User: How does a small protein get a grip on a site made of exposed strand backbone, greasy side chains and scattered charges? My target is a restriction endonuclease from Methylomagnum ishizawai, possibly just one domain of it, and my binder is an 83-residue minibinder.

Target: MDWDHVWTDALLSDLPFKVELDQWGQIVMNPMKVRHVLMRNIISDQLKQVIAGYGKTLQCLPVMTPENVKMPDVVWFSPERYEQMMHSEISPIMPEVCVEVLAPGENVERLLHKKDLYLRGGAVEFWLCDDTGKLSFYDDLDVLEYSRLIPAFPHRVEPD

Starting binder: RRVRRTRGRARRIGPNRYVRPVPIDDELDLYIEIVAEEPNVDVYVDVDQYDDGSITIGILPSPDEDDDEPLEGVTVHPRVRRR

Backbone model:
Amino acid sequence: MDWDHVWTDALLSDLPFKVELDQWGQIVMNPMKVRHVLMRNIISDQLKQVIAGYGKTLQCLPVMTPENVKMPDVVWFSPERYEQMMHSEISPIMPEVCVEVLAPGENVERLLHKKDLYLRGGAVEFWLCDDTGKLSFYDDLDVLEYSRLIPAFPHRVEPD
Amino acid sequence: RRVRRTRGRARRIGPNRYVRPVPIDDELDLYIEIVAEEPNVDVYVDVDQYDDGSITIGILPSPDEDDDEPLEGVTVHPRVRRR
């Protein structure tokens, strides 16, 4: 299944959802509950504040990876990488930062697989937000104490 | 890990159009519309549910559960519906 043959319309759906393709071209669909949407939006808003207009923060962006098209929950592009992708239907280049929000009951190993996938694909950092709002930061070598690209980003986000 | 798998024939609603509603939990259906490039094709839909809440959708020409060859030449419109 090519990405051009998967059509989504949020107005026709009673819940928001994320759509990806697996390595065999199957459609992978994740219906999103309120808490996941809320946490994703909080991270995006916090990131936009911290970067103060440098680069671009986007949500649920389709990105080509070694394992077909994926949709990281939140991404940050440097101005240089943003310029390279902004005219594309699917980003052909990884953003420097990819963020995934763990849904309640979700297997963290799937998100750690995405970490390896995004970093091998050219991302500089991967951020994992667990279901309590705690951030873990990774690069291609190790777990980081804080983001090196965006060091002001906090270790925890919450709606309070 | 996969917790449920169903394969079923999509209901034809036009020469090139098919639908398949699949219950995914107590409150939600996955509603899948398929538009085929060729008319009058056989359309089957696999829906796999996993313990992390993810769902995979395969579109196939065959009811045989051991045959995973995908149906080519289709466009898929998945959506989530509350029952």

Advisor: It has to replace the water around that backbone with hydrogen bonds while fitting the side chains nearby. Every structure and every effect on binding here is computed, not measured.

In the starting design, one binder strand pairs its Ile55 and Ile57 with the target's Met29 and Ile27. Another runs from Thr75 to Arg82, with Val76 bonding to the backbone of the target's His5 and Trp7, and Val80 to Ser13 and Asp14. Each round is compared with the incumbent, the best design so far.

User: What happens if the binder takes Asp51Val + Ile55Leu + Ile59Tyr?

Advisor: The set is predicted to be tolerated, and the starting design remains the incumbent. Leu55 keeps the backbone bond to the target's Met29, while its side chain trades Pro31 for Phe17. Tyr59 rests against the target's Met1 and Ile27, where isoleucine only grazed Met1. Position 51, in a loop, has no lasting contact either way.

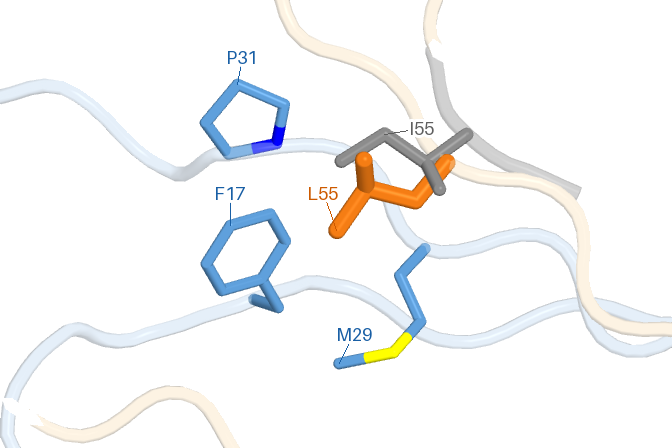
Ile55Leu beside the target's Phe17, Met29 and Pro31, with the old side chain gray, the new one orange and target residues blue. Dashes in these pictures mark polar contacts in a single prediction; the description keeps to bonds found in a majority of the models.

User: What about Val76Pro?

Advisor: It is predicted to weaken binding and is dropped. Proline still touches the target's Met1 and Ile27, but the backbone bonds to His5 and Trp7 disappear. Proline has no amide hydrogen to donate and fits poorly in a paired strand, which probably explains the loss.

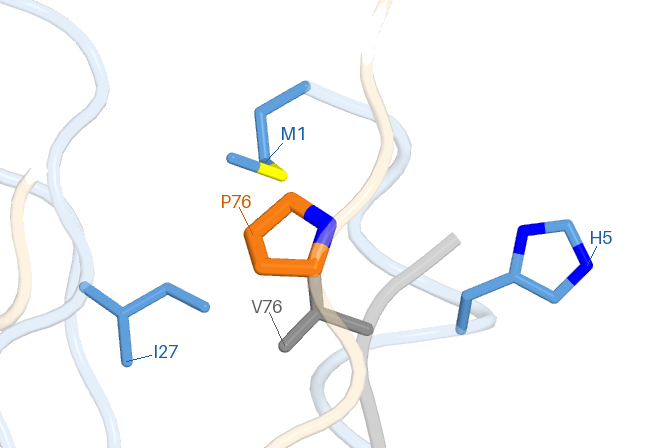
Val76Pro with the target's Met1, His5 and Ile27.

User: And Leu28Tyr?

Advisor: This change is predicted to boost binding, and the variant becomes the incumbent. Both side chains lie against the target's Leu15 from a binder strand, so no new partner explains the gain. The broader aromatic ring may simply cover that leucine better.

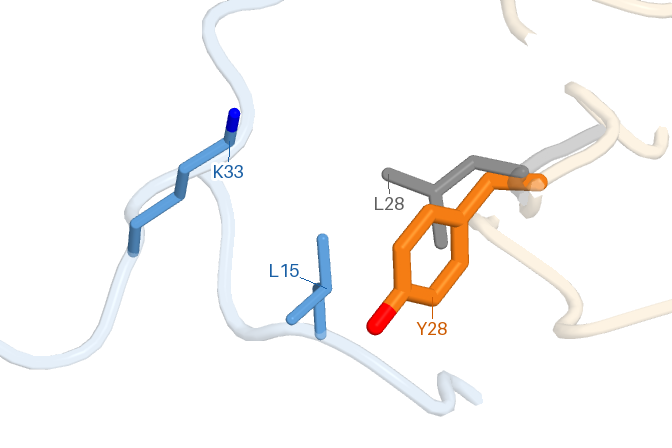
Leu28Tyr with the target's Leu15 and Lys33.

User: How does Thr56Ile fare?

Advisor: Predicted binding is essentially unchanged, so Thr56 stays. On the strand between binder residues 55 and 57, threonine only brushes the target's Ile27 and Val28, whereas isoleucine settles against Gln26 and Val28. Meanwhile, the binder's Arg79 loses a hydrogen bond to the backbone of the target's Leu12.

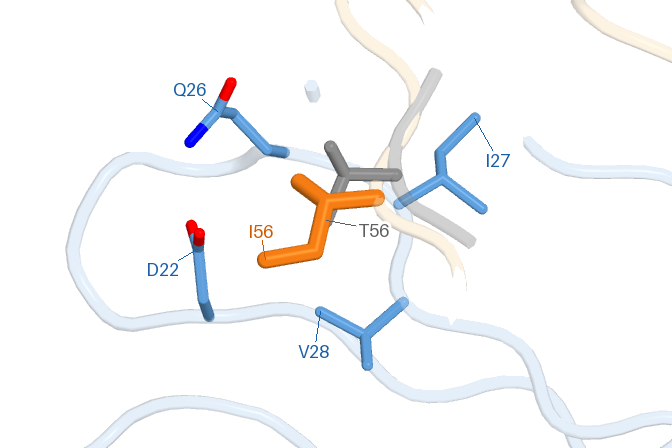
Thr56Ile with the target's Asp22, Gln26, Ile27 and Val28.

User: Suppose we combine Leu30His + Ile55Tyr + Arg82Ser.

Advisor: The combination is predicted to be severely damaging and is discarded. The binder sits differently: His30 meets the target's Phe17 instead of Met29, and Tyr55 leaves Pro31 for Phe17 and Met29, though its backbone bond survives. Ser82 lets go of the target's Asp14, and the binder's Arg79 loses Leu12 and Ser13. Polarity and bulk in a hydrophobic patch could both contribute, but no single change can be blamed.

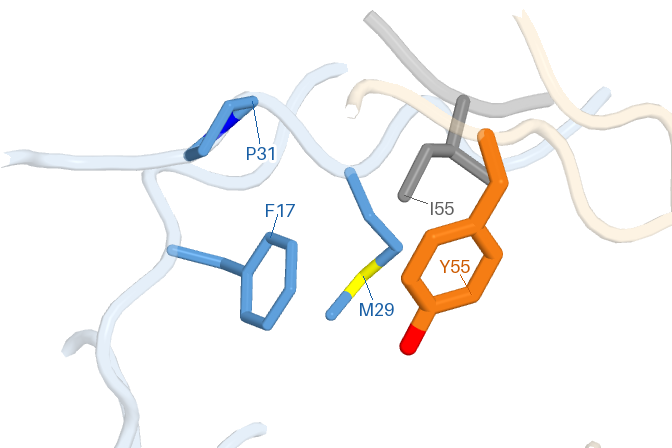
Ile55Tyr with the target's Phe17, Met29 and Pro31.

User: What does Arg81Glu do?

Advisor: It is predicted to be tolerated, leaving the incumbent in place. Either residue only skims the target's Asp14, which may be why reversing the charge matters so little.

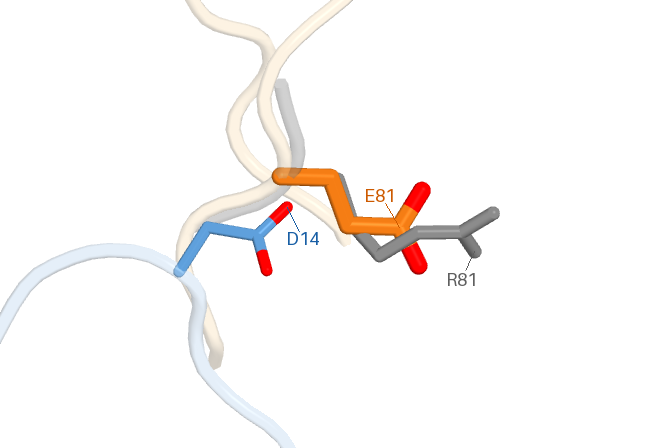
Arg81Glu with the target's Asp14.

User: How about Val43Ile + Val76Pro + Pro78Leu + Val80Phe?

Advisor: Together they are predicted to diminish binding sharply, and none is kept. Pro76 again gives up the backbone bonds to the target's His5 and Trp7. Phe80 loses those to Ser13 and Asp14 and lies against Phe17 and Met29 instead of Leu15 and Pro31. The binder is displaced, with Leu78 touching the target's Ile27 rather than Met29, while loop residue 43 stays clear. Losing both anchors of this strand is a plausible cause.

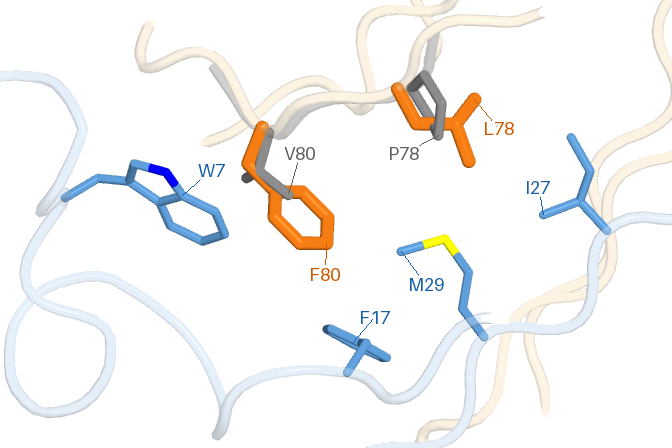
Val80Phe and Pro78Leu with the target's Trp7, Phe17, Ile27 and Met29, the old binder laid onto the new pose.

User: What if the change is Arg82Asp?

Advisor: That is predicted to weaken binding, so arginine stays. Arg82 lies against the target's Asp14 and hydrogen-bonds to it through the backbone; aspartate holds neither contact. The binder's Arg79 also loses its hold on the target's Ser13 and the Leu12 backbone. Repulsion between the two carboxylates may loosen this end of the strand.

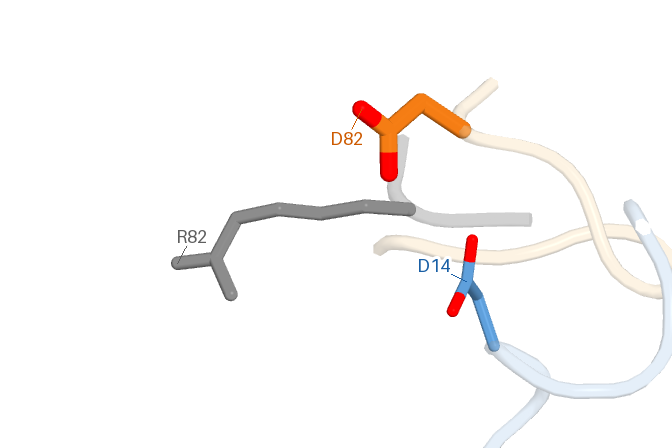
Arg82Asp with the target's Asp14.

User: And Tyr28Leu + Ile57Gln + Pro78Ile + Arg82Ala?

Advisor: This set is predicted to be very damaging and is rejected. The old residues touched the target's Leu15, Ile27, Met29 and Asp14, respectively. The variant has no reliable placement, so its contacts cannot be read. It undoes the earlier gain at binder position 28, but the other changes may matter too.

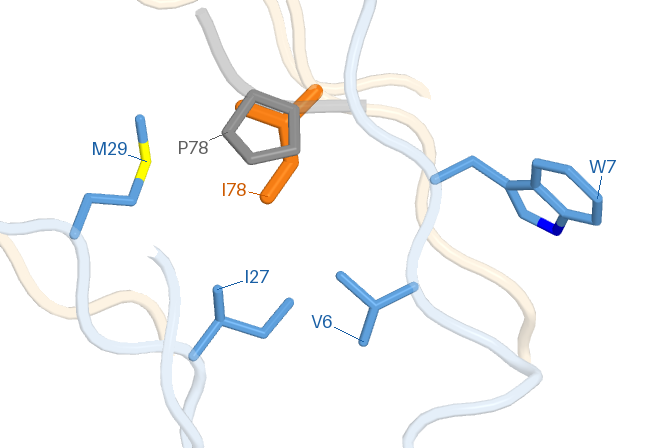
Pro78Ile with the target's Val6, Trp7, Ile27 and Met29.

User: What comes of Val76Gln?

Advisor: Glutamine is predicted to weaken binding greatly, and valine stays. The backbone bonds to the target's His5 and Trp7 persist, and the side chain touches Met1 as well as Ile27, so lost contacts don't explain it. A likely reading is that this spot needs a compact, strand-favoring hydrophobic residue, and a polar amide pays too much for shedding water there.

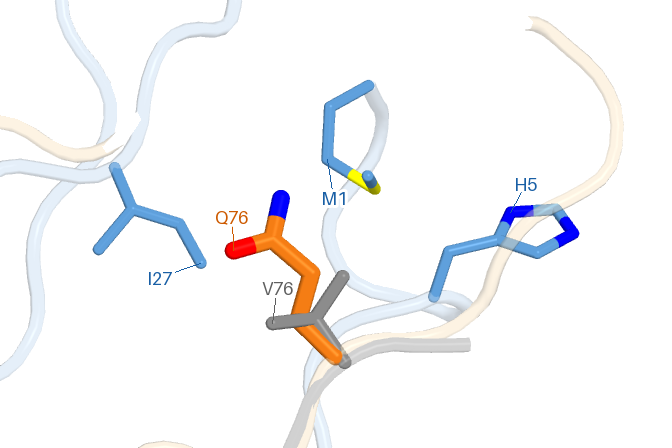
Val76Gln with the target's Met1, His5 and Ile27.

User: What about Val80Ile?

Advisor: It is predicted to be tolerated, without displacing the incumbent. Isoleucine preserves the bonds to the target's Ser13 and Asp14 and the contacts with Leu15 and Pro31, and also reaches Phe17 and Met29. There seems to be room for another carbon, though no reward for it.

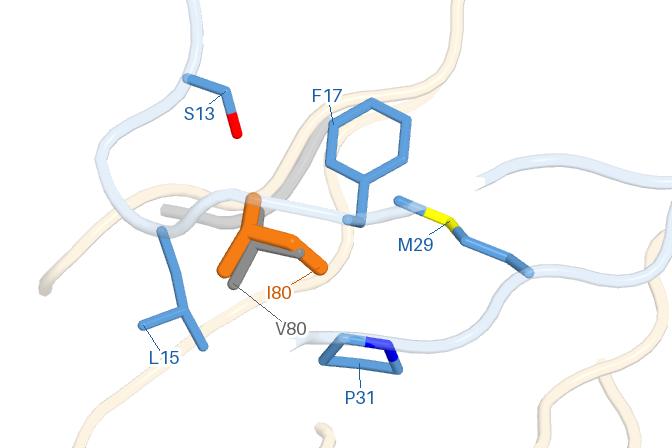
Val80Ile with the target's Ser13, Leu15, Phe17, Met29 and Pro31.

User: How does Glu37Phe + Gly53Ala + Ser54Asp + His77Lys turn out?

Advisor: The group is predicted to be neutral and is not carried forward. Where serine made only glancing contacts, Asp54 touches the target's Val28, hydrogen-bonds to Asn30 and forms a salt bridge with Arg110. Lys77 keeps the target's Trp7, Ala53 stays marginal, and Phe37 loses a faint contact with His5. Exposed polar pairs compete with water, which may be why the new ones bring no net gain.

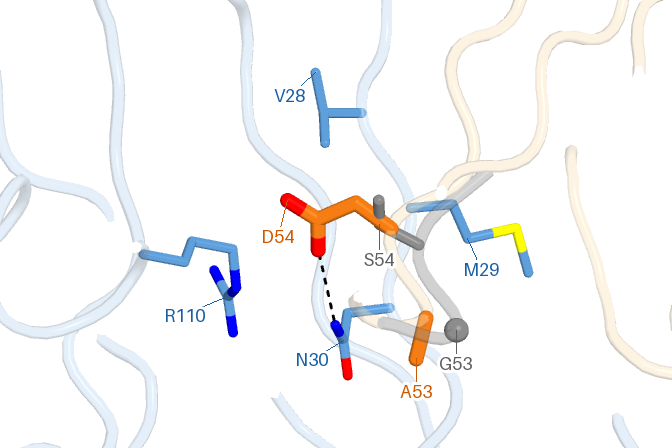
Ser54Asp and Gly53Ala with the target's Val28, Met29, Asn30 and Arg110.

User: And Thr56Ile + Pro70Leu + His77Gln?

Advisor: These are predicted to strengthen binding, and all three enter the incumbent. Leu70 brings a previously unengaged binder loop against the target's Gly25 and Gln26. Ile56 again meets Gln26 and Val28, and Gln77 lies against Trp7 as histidine did. Since Thr56Ile did little alone, the loop contact is an attractive explanation, but it is not isolated.

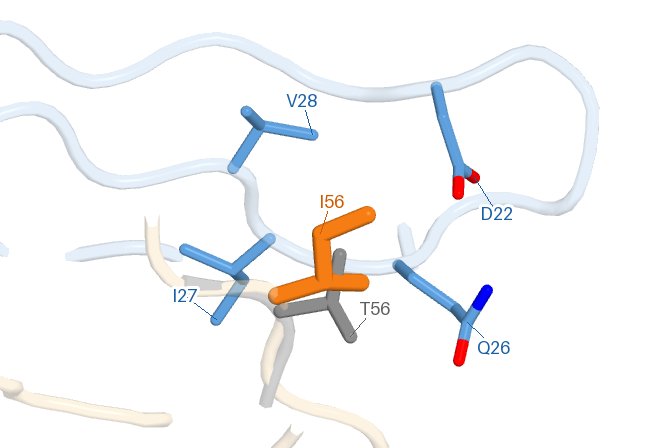
Thr56Ile with the target's Asp22, Gln26, Ile27 and Val28.

User: What happens with Tyr50Ser + Ile57Gln + Arg82Asn?

Advisor: The trio is predicted to be tolerated, and the incumbent stands. Gln57 keeps the backbone bond and side-chain contact with the target's Ile27, though it loses Met29. Asn82 holds the target's Asp14 as arginine did, suggesting that a positive charge is not essential there. Position 50 stays off the interface.

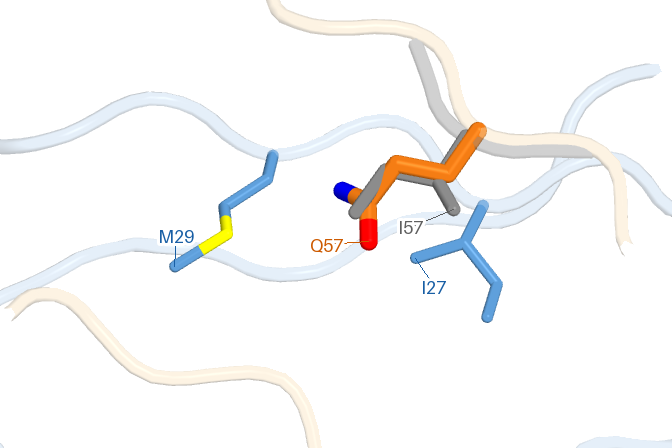
Ile57Gln with the target's Ile27 and Met29.

User: What of Arg20Phe + Ile24Leu + Glu33Asp + Arg81Lys?

Advisor: The set is predicted to be advantageous and becomes the incumbent. Lys81 forms a salt bridge with the target's Asp14, which arginine only grazed, and the binder's Pro78 gains the target's Phe17. The other three changed residues have no lasting target contact but could affect the binder's fold, so lysine cannot take sole credit.

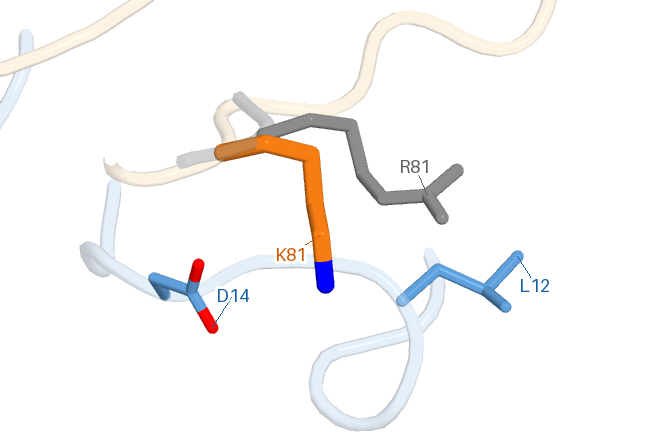
Arg81Lys with the target's Leu12 and Asp14.

User: What does the reversal Ile56Thr do?

Advisor: It is predicted to leave binding about level, so Ile56 remains. Both residues touch the target's Gln26. With the swap neutral in both directions, either of these branched, strand-friendly side chains seems adequate.

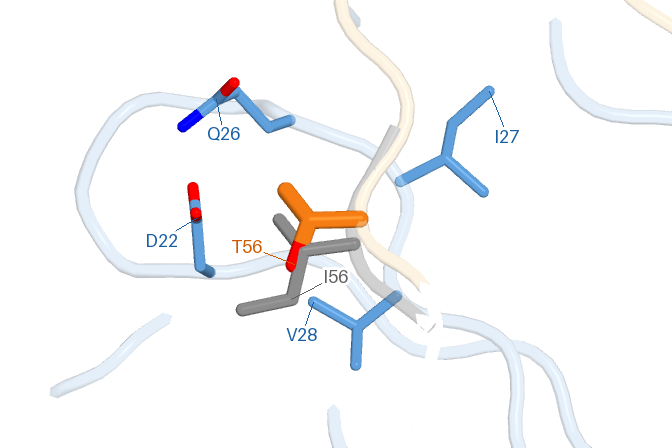
Ile56Thr with the target's Asp22, Gln26, Ile27 and Val28.

User: How about Leu30Phe + Ile56Met + Val76Lys?

Advisor: They are predicted to diminish binding severely and are set aside. Lys76 still touches the target's Ile27, but loses Met1 and the pairing with His5 and Trp7, bonding instead to the Gly25 backbone. Phe30 adds the target's Leu15, and Met56 adds Val28. The binder moves, and its Asp52 loses the salt bridge to the target's Arg110. Earlier results at position 76 make lysine the leading suspect, without proving it.

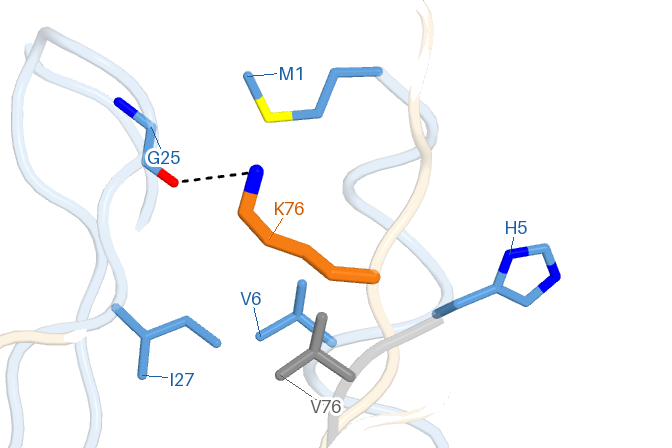
Val76Lys with the target's Met1, His5, Val6, Gly25 and Ile27.

User: And Leu30Glu + Ile55Asp + Pro78Leu?

Advisor: This combination is predicted to be highly damaging and is not kept. No dependable arrangement of the complex emerges. All three original residues contact the target's Met29, with Ile55 also touching Pro31 and Pro78 touching Phe17. Two carboxylates would probably be costly to bury in that greasy patch, though Pro78Leu may contribute.

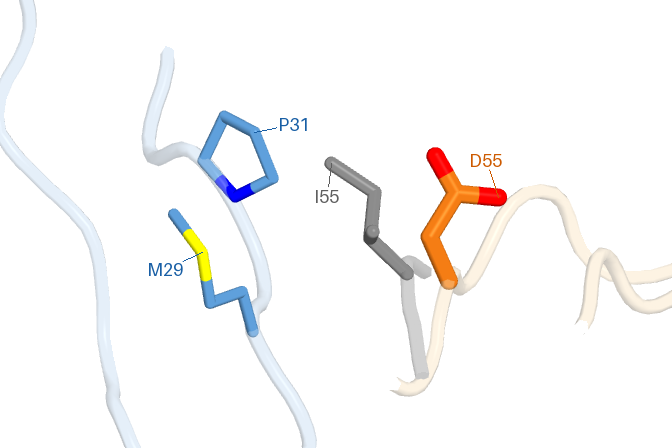
Ile55Asp with the target's Met29 and Pro31, the variant laid onto the earlier design's pose.

User: Which design comes out best overall?

Advisor: It is the one carrying Arg20Phe + Ile24Leu + Leu28Tyr + Glu33Asp + Thr56Ile + Pro70Leu + His77Gln + Arg81Lys. It is predicted to bind far more strongly than the start, with a confidently modelled interface.

Its sequence: RRVRRTRGRARRIGPNRYVFPVPLDDEYDLYIDIVAEEPNVDVYVDVDQYDDGSIIIGILPSPDEDDDELLEGVTVQPRVKRR

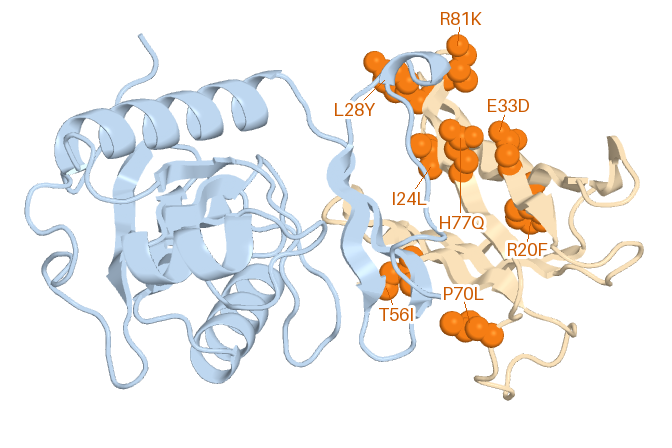
The whole final complex, with the target pale blue, the binder pale orange and the side chains that differ from the start as orange spheres.

User: So what does this target want from a binder?

Advisor: The predictions favor two paired strands, anchored through the backbone at binder positions 55, 57, 76 and 80. Position 76 is the most clearly selective, favoring valine beside the target's Met1 and Ile27. Position 80 accepts valine or isoleucine. Within combinations, 55 accepts leucine and 57 can take glutamine.

They also favor nonpolar cover for the target's Leu15, Phe17, Met29 and Pro31, supplied by the binder's Tyr28, Leu30, Ile55, Pro78 and Val80. Tyr28 is the only gain shown by a change made alone. Leu70 near the target's Gly25 and Gln26, and Lys81 near Asp14, belong to favored combinations. Position 82 should keep hold of Asp14, as arginine and asparagine do, while 56 and 77 are more forgiving.

The predictions argue against proline or polar side chains at 76 and aspartate at 82. Less certainly, because those changes came in groups, they disfavor polar or charged residues at 30 and 55, large rings at 30, 55 and 80, and replacing Pro78.